The binder covered a short helix of the target, the loop following it and a neighbouring patch of loop. The target was the TIR-like domain of ThsB, a protein of the bacterial Thoeris antiphage system, and the binder was a 65-residue helical miniprotein. Every structure and binding outcome here came from computation, and none was measured.

Target sequence: MAANVFVSYDHDDQKQVGGFRLLKNNPKHPLDFHDHSLKEPVTGRSGKSIKYPPSDPRSKPVRDEILKKFDRCSKLVVLIGDGTHKSDWVEWEINTFFKMKKELSGENTWKRIRGMTLKGSDQATIPSALLNQSTKVLAWDPEALDKWLDQDPDA

Starting binder: QYDDLEVVGEALLRFEREGDAASLEALKAKLAEFGPRNRLWRYAYERIKDFTPAQFAEWLAAPPR

Predicted complex (target, then binder):
Amino acid sequence: MAANVFVSYDHDDQKQVGGFRLLKNNPKHPLDFHDHSLKEPVTGRSGKSIKYPPSDPRSKPVRDEILKKFDRCSKLVVLIGDGTHKSDWVEWEINTFFKMKKELSGENTWKRIRGMTLKGSDQATIPSALLNQSTKVLAWDPEALDKWLDQDPDA
Amino acid sequence: QYDDLEVVGEALLRFEREGDAASLEALKAKLAEFGPRNRLWRYAYERIKDFTPAQFAEWLAAPPR
Repeated sequence: MAANVFVSYDHDDQKQVGGFRLLKNNPKHPLDFHDHSLKEPVTGRSGKSIKYPPSDPRSKPVRDEILKKFDRCSKLVVLIGDGTHKSDWVEWEINTFFKMKKELSGENTWKRIRGMTLKGSDQATIPSALLNQSTKVLAWDPEALDKWLDQDPDA
Repeated sequence: QYDDLEVVGEALLRFEREGDAASLEALKAKLAEFGPRNRLWRYAYERIKDFTPAQFAEWLAAPPR
């Protein structure tokens, strides 16, 4: 059975991440994304696009959609650009995914999450949520990431 | 082969802004250009080559199967 992988990223990195979106339904590792900036249900009454933080009650539809995706996913990949450590949504996604999978995988839960720095971001600050969960972070190496995606976290 | 990610990503963002046949065909052309060097882009091209703009937009929004 193919394992769905949720890909967490900062909106400012969407050019590099865009190519990964076209790999959805890859028969080996189907990728799942949520784009908070372009197709989110964000209400701006003055004609401005407004993005609410995860804690805001108005973010509930977005949180619920992400939770449904997490339920279908066995792994989380965090693509780390220069601003990813500042994204409240990335932080929320990491912490929430870990909490959900910890109820299922216990001390093996760290095997379900991996960071990878994006091209040109080798010196990026690593999101503290990844560090706090003892997850590993790769430098830009899509082949190493692909090998990790093949691993069974419950083996 | 992942060096092509930004070029493909820019073409995709153009489609999301414009949503028309021209922007979709530009994206398909980039995937076809990169396909001989990278089977992931060939896979992506084969996946979307027959989509209309409306079908592609719907496919992008849908969860993976």

In the starting model, the binder's first helix lay along target residues Gln14 to Arg21, with Glu10 and Glu16 forming salt bridges to the target's Lys15 and Arg21. The other binder helices gathered around target Leu22 and Leu23. The binder's N-terminus reached Lys119 and Trp140, and its C-terminal end ran past Lys24 and Asn25. All mutations were in the binder, and the starting design served as the first running best.

In trial 1, predicted binding to the target under p.Leu12Gln/p.Tyr43Ser was impaired. Leu12, in the first helix, had rested against target Gly18 and Arg21. Tyr43, in the third, had lain against Asn26 and Pro27 and hydrogen-bonded to the backbone of Asn25 and Asn26. The variant could not be placed reliably. Both replacements gave up hydrophobic surface, but their effects could not be separated.

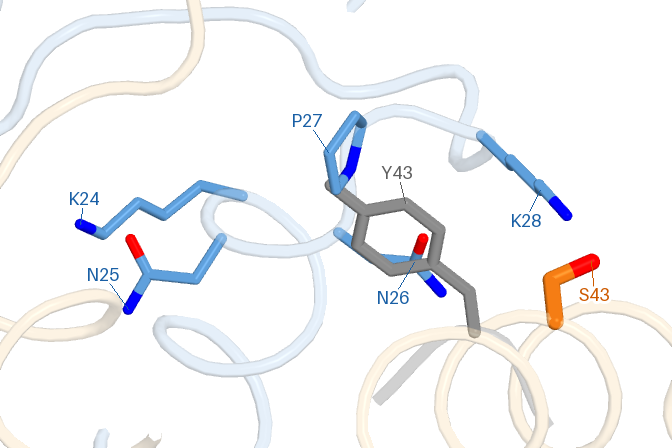
The p.Tyr43Ser site beside target Lys24 to Lys28, with the old side chain gray, the new one orange and target residues blue. These views use one predicted model apiece and draw its polar contacts as dashes; the discussion ignores those that don't recur across predictions.

The predicted binding verdict for trial 2, p.Leu31Trp, was steady. Tryptophan met target Leu22 from the second helix just as leucine had. Elsewhere, binder Trp41 gained contact with Leu23, while Arg65 lost its backbone hydrogen bond to Asn25. The larger hydrophobic group seemed to fit without adding anything useful, and it was not kept.

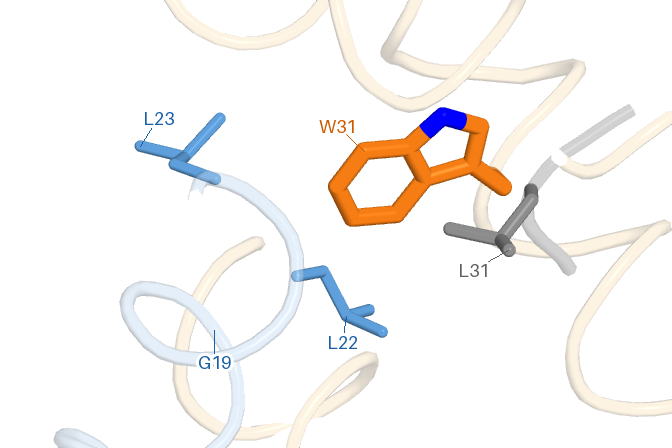
The p.Leu31Trp site with target Gly19, Leu22 and Leu23.

With p.Leu13Asn present in trial 3, the binder's hold on the target was predicted to loosen. Leu13 had leaned from the first helix onto target Gln14 and Lys15, and the variant had no dependable pose. Although those target residues are polar, their side chains have hydrocarbon stems, which leucine probably covered better than the short, polar asparagine could.

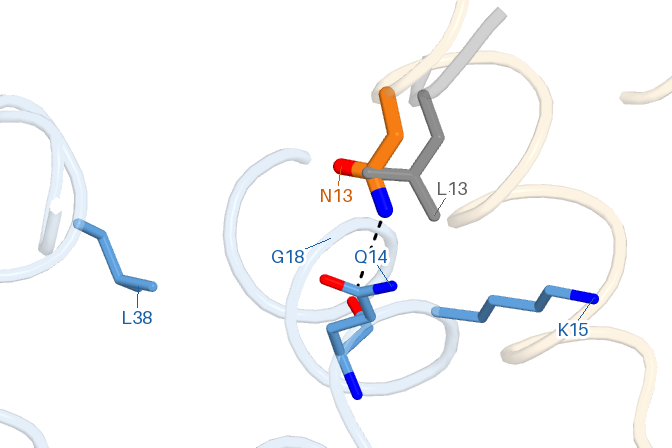
The p.Leu13Asn site with target Gln14, Lys15, Gly18 and Leu38.

Under the p.Asp3Tyr/p.Leu40Val variant of trial 4, the modelled interaction was essentially unaffected. Tyrosine in the N-terminal loop only grazed target Lys119, where aspartate had made a salt bridge, while valine in the third helix retained leucine's contact with Leu23. Binder Glu6 picked up Gln16, and Tyr43 lost part of its hold on Asn25 and Asn26. Neither mutation was carried forward.

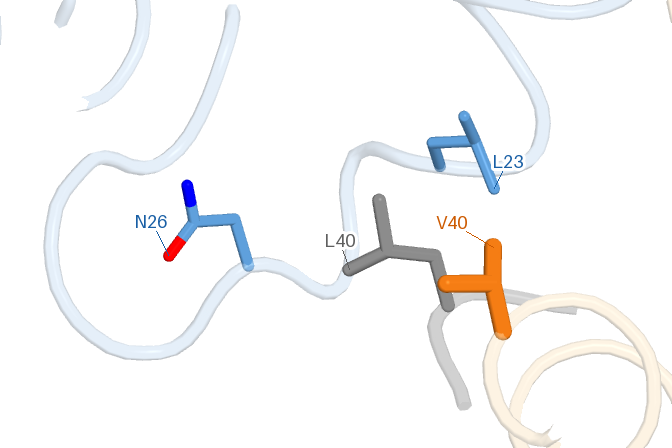
The p.Leu40Val site with target Leu23 and Asn26.

As a result of p.Pro63Met in trial 5, predicted affinity decreased. Pro63, in the C-terminal loop, had only brushed target Lys24 and Arg72, so its contacts did not explain why the variant lacked a trustworthy pose. Proline restricts backbone motion and may have steadied the tail.

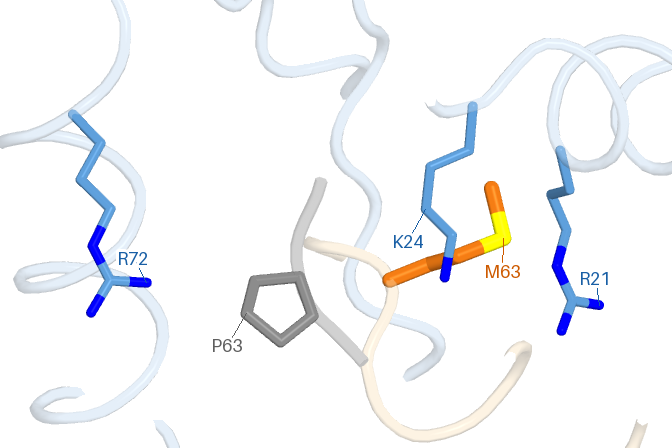
The p.Pro63Met variant laid onto the earlier design's pose, with target Arg21, Lys24 and Arg72.

In trial 6, computed binding under p.Leu31Ala/p.Phe56Tyr was impaired, and no convincing complex emerged. Leu31 and Phe56, from the second and fourth helices, had both pressed on target Leu22. Alanine shortened the reach of one, and tyrosine added a polar hydroxyl to the other. Either could have spoiled the nonpolar surroundings of that leucine.

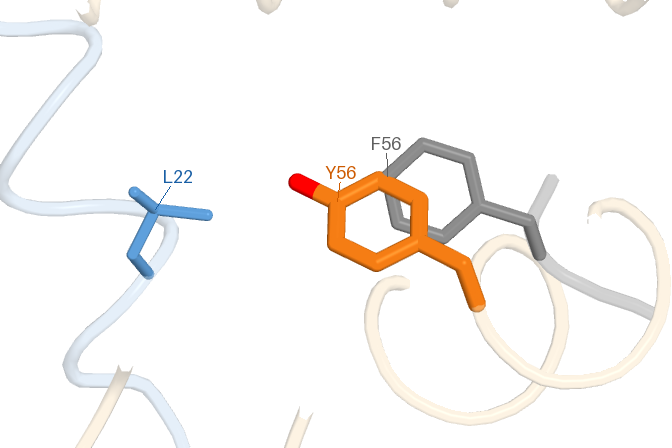
The p.Phe56Tyr site with target Leu22.

For p.Arg65Lys in trial 7, the predicted verdict was steady. The terminal arginine had made a backbone hydrogen bond to target Asn25, whereas lysine kept the positive charge but scarcely reached that residue. Binder Tyr43 also lost its bond to the Asn25 backbone. These bonds appeared dispensable, and the running best stayed as it was.

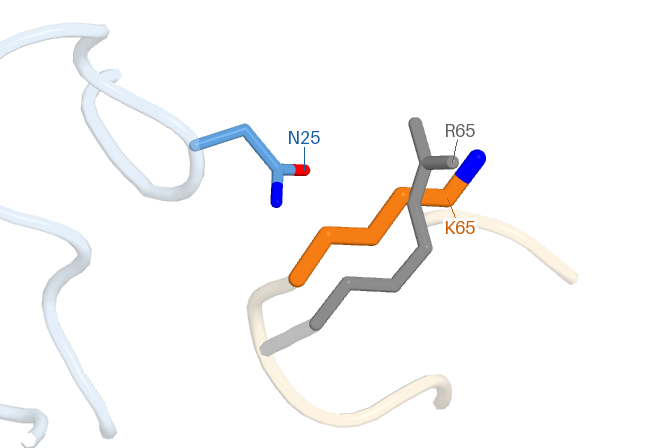
The p.Arg65Lys site with target Asn25.

With p.Asp3Glu in trial 8, the binder's modelled grip stayed about the same. The longer acid made only glancing contact with target Lys119 in place of the salt bridge. As in trial 4, losing this ion pair had no evident cost, perhaps because water competes well for charges on an exposed loop. Glutamate was not adopted.

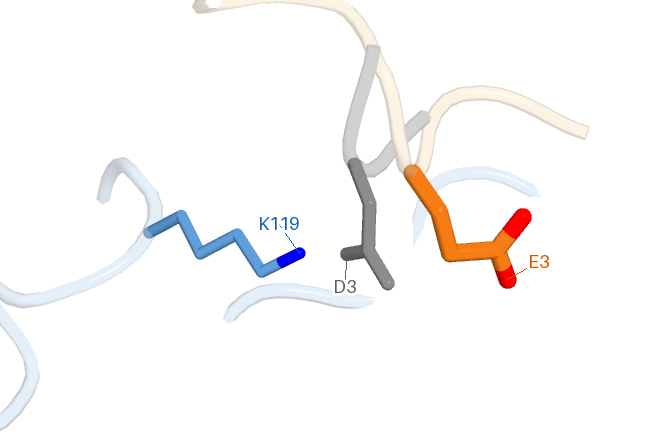
The p.Asp3Glu site with target Lys119.

Under p.Glu6Asp in trial 9, the interaction was expected to be unaffected. Glu6 had lain against target Lys15 from the first helix, while the shorter aspartate merely skimmed Lys15 and Gln16. Binder Leu5 also slipped off Gly19. Close packing at position 6 seemed to matter little, and the running best was unchanged.

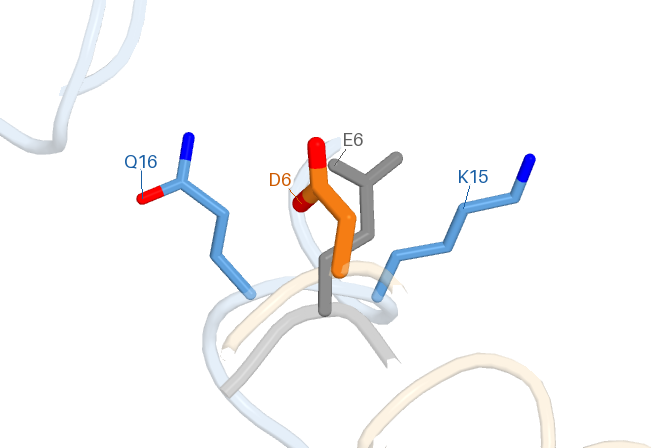
The p.Glu6Asp site with target Lys15 and Gln16.

As a result of p.Leu12Glu/p.Arg65Tyr in trial 10, predicted affinity held, although the pose shifted. Glu12 kept leucine's contact with target Gly18 but traded Arg21 for Leu22, and Tyr65 settled on His34 in place of the bond to Asn25. Binder Leu40, Trp41 and Pro64 gained contacts with Pro30, Leu23 and His36, respectively. The Asp3 salt bridge disappeared, as did the packing of Leu5 on Phe20 and Leu31 on Leu22. Gains and losses may have balanced, and the pair was not retained.

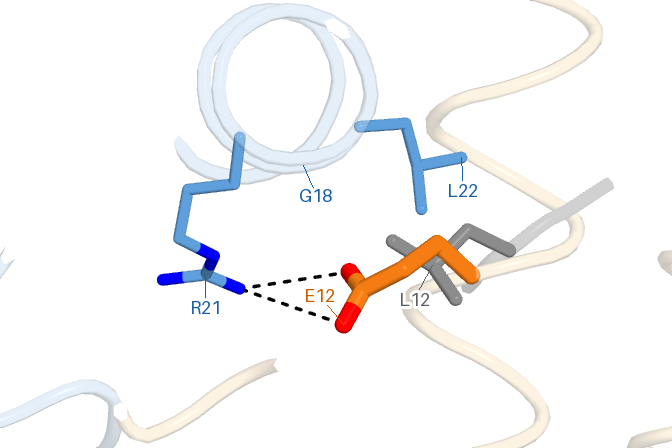
The p.Leu12Glu site with target Gly18, Arg21 and Leu22.

In trial 11, predicted binding under p.Leu60Lys was impaired, leaving the pose uncertain. Leu60, in the fourth helix, had made a backbone hydrogen bond to target Lys24. Lysine has the same backbone groups, so that bond alone did not account for the result. A new positive charge near Lys24 may have been repelled, or the helix may have needed leucine for its own packing.

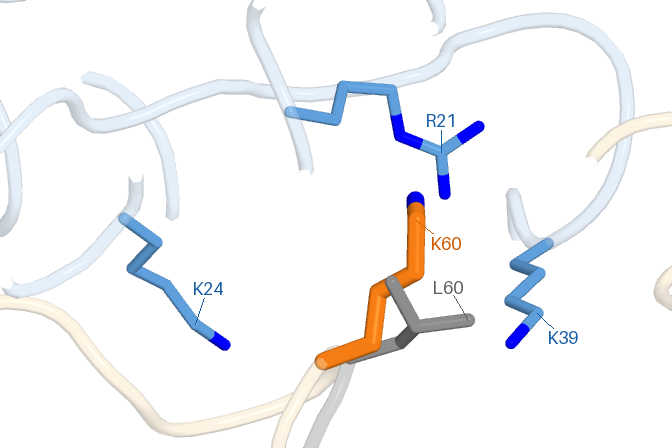
The p.Leu60Lys variant laid onto the earlier design's pose, with target Arg21, Lys24 and Lys39.

For p.Leu12Phe in trial 12, the verdict was improved predicted binding. Phenylalanine kept the contacts with target Gly18 and Arg21 and extended to Leu22. Glycine leaves an open spot on a helix, and the broad ring plausibly covered it while meeting the nonpolar surfaces alongside. The pose shifted: binder Asp4 took over the Lys119 salt bridge from Asp3, Leu5 exchanged Phe20 for Lys119, Glu6 gained Gln16, and Tyr2 left Trp140. This variant became the running best.

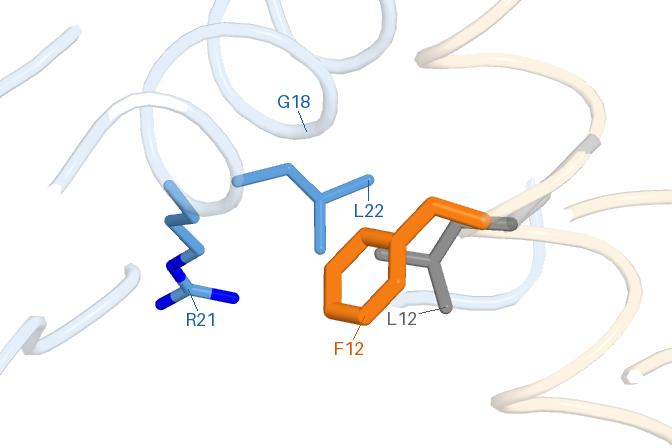
The p.Leu12Phe site with target Gly18, Arg21 and Leu22.

With p.Phe12Glu in trial 13, the binder's hold was predicted to loosen relative to that new running best. The ring spanning target Gly18, Arg21 and Leu22 was gone, and no reliable pose remained. Glutamate had been tolerated alongside Tyr65 in trial 10, against the earlier baseline, so it was not simply forbidden here. It apparently could not match the ring's packing, even with a positive arginine nearby.

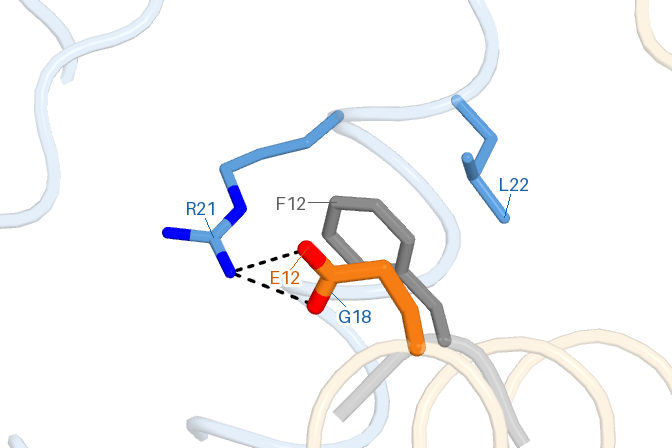
The p.Phe12Glu site with target Gly18, Arg21 and Leu22.

Under the p.Val8Tyr variant of trial 14, the modelled interaction was disfavoured. Val8 had made only marginal contact with target Leu22, and the tyrosine variant could not be positioned with any certainty. Sitting one helical turn from Phe12, a second large ring may have crowded the interface or the binder's own core.

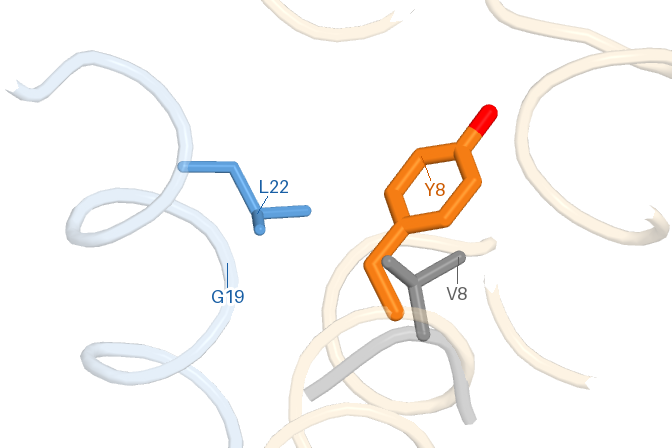
The p.Val8Tyr site with target Gly19 and Leu22.

As a result of p.Trp41Leu/p.Tyr43Arg in trial 15, predicted affinity decreased, and the complex was poorly defined. Both positions lay in the third helix. Trp41 had covered target Gly19 and Leu23, whereas Tyr43 by then only skirted Asn25, Asn26 and Pro27. That made the lost tryptophan surface a plausible cause, though neither mutation was tested alone.

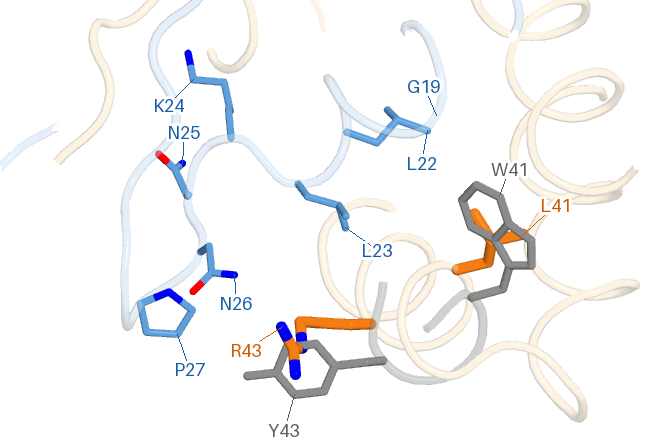
The p.Trp41Leu/p.Tyr43Arg sites with target Gly19 and Leu22 to Pro27.

In trial 16, predicted binding under p.Tyr2Pro/p.Ala44Ile was greatly improved. Ala44, in the third helix, had hardly reached target Leu22, but isoleucine fitted against Leu22, Leu23 and Asn26. In the N-terminal loop, Tyr2 had grazed Lys119 and Gly120, and proline made no lasting contact. Binder Asp3 came to rest on Lys119, while Glu6 let go of Gln16. Filling space beside the target leucines was an attractive explanation, but proline's share was not isolated. Both mutations entered the running best.

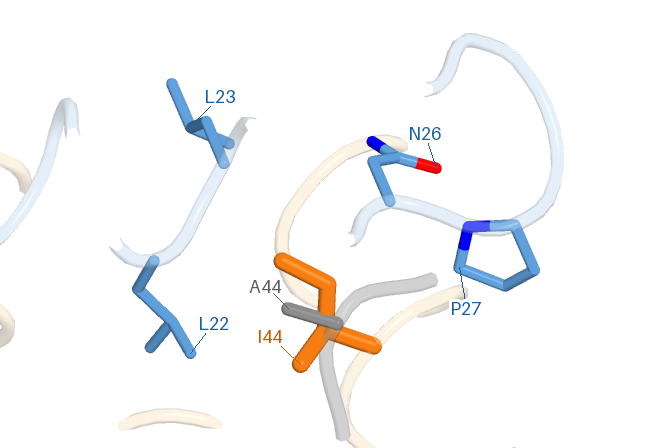
The p.Ala44Ile site with target Leu22, Leu23, Asn26 and Pro27.

For p.Asp3Asn in trial 17, the predicted verdict was improved binding. Asparagine lay against target Lys119 just as aspartate had, so the contacts offered no clear reason. With binder Asp4 supplying the salt bridge, a neighbouring negative charge may have been unnecessary. The mutation was carried forward.

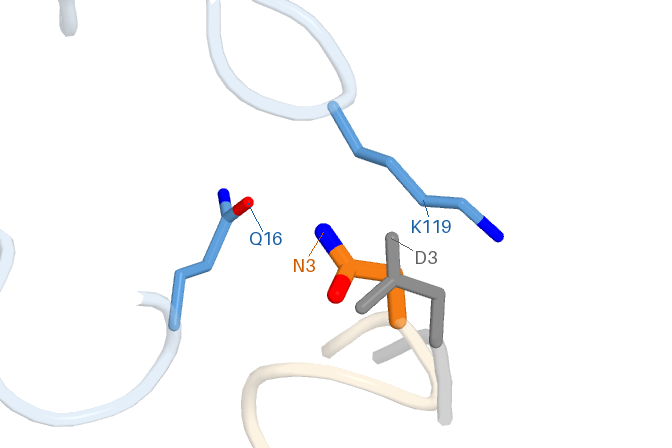
The p.Asp3Asn site with target Gln16 and Lys119.

The best design overall carried p.Tyr2Pro/p.Asp3Asn/p.Leu12Phe/p.Ala44Ile. It was predicted to bind far better than the start, with a confidently modelled interface.

Final binder: QPNDLEVVGEAFLRFEREGDAASLEALKAKLAEFGPRNRLWRYIYERIKDFTPAQFAEWLAAPPR

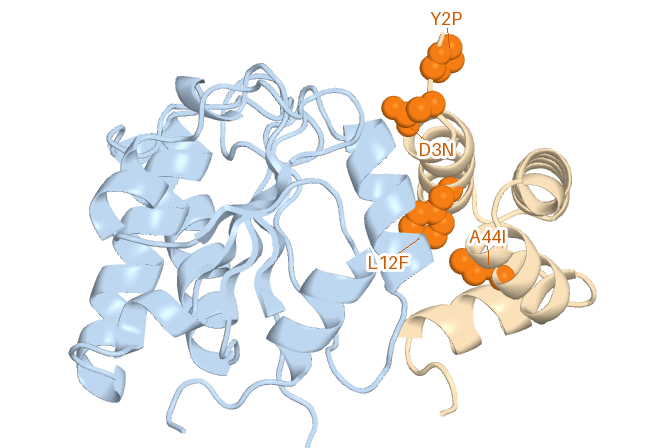
The whole final complex, with the target pale blue, the binder pale orange and side chains that differ from the start as orange spheres.

Taken together, the predictions favoured hydrophobic coverage of the target helix, particularly Gly18, Gly19, Leu22 and Leu23. In the binder, that meant an aromatic ring at position 12, leucine at 13 against Gln14 and Lys15, and a nonpolar cluster of Leu27, Leu40, Trp41, Ile44 and Phe56 around the target leucines. Binder Leu5 linked the target helix to Lys119 and Trp140. Around these contacts, acids at binder positions 4, 10 and 16 paired with target Lys119, Lys15 and Arg21, though none was mutated to test its worth. Neutral asparagine was preferred at position 3 in the final setting, while positions 6 and 65 accepted similar replacements.

The predictions argued against exchanging Phe12 for glutamate or Leu13 for asparagine, adding a large ring at position 8, placing lysine at 60, or replacing Pro63 with methionine. On the weaker evidence of paired mutations, they also discouraged shrinking Leu31 or Trp41 and making Phe56 more polar. Bulk alone was not rewarded: the modelled gains from larger side chains came where they reached target surface that their predecessors had missed.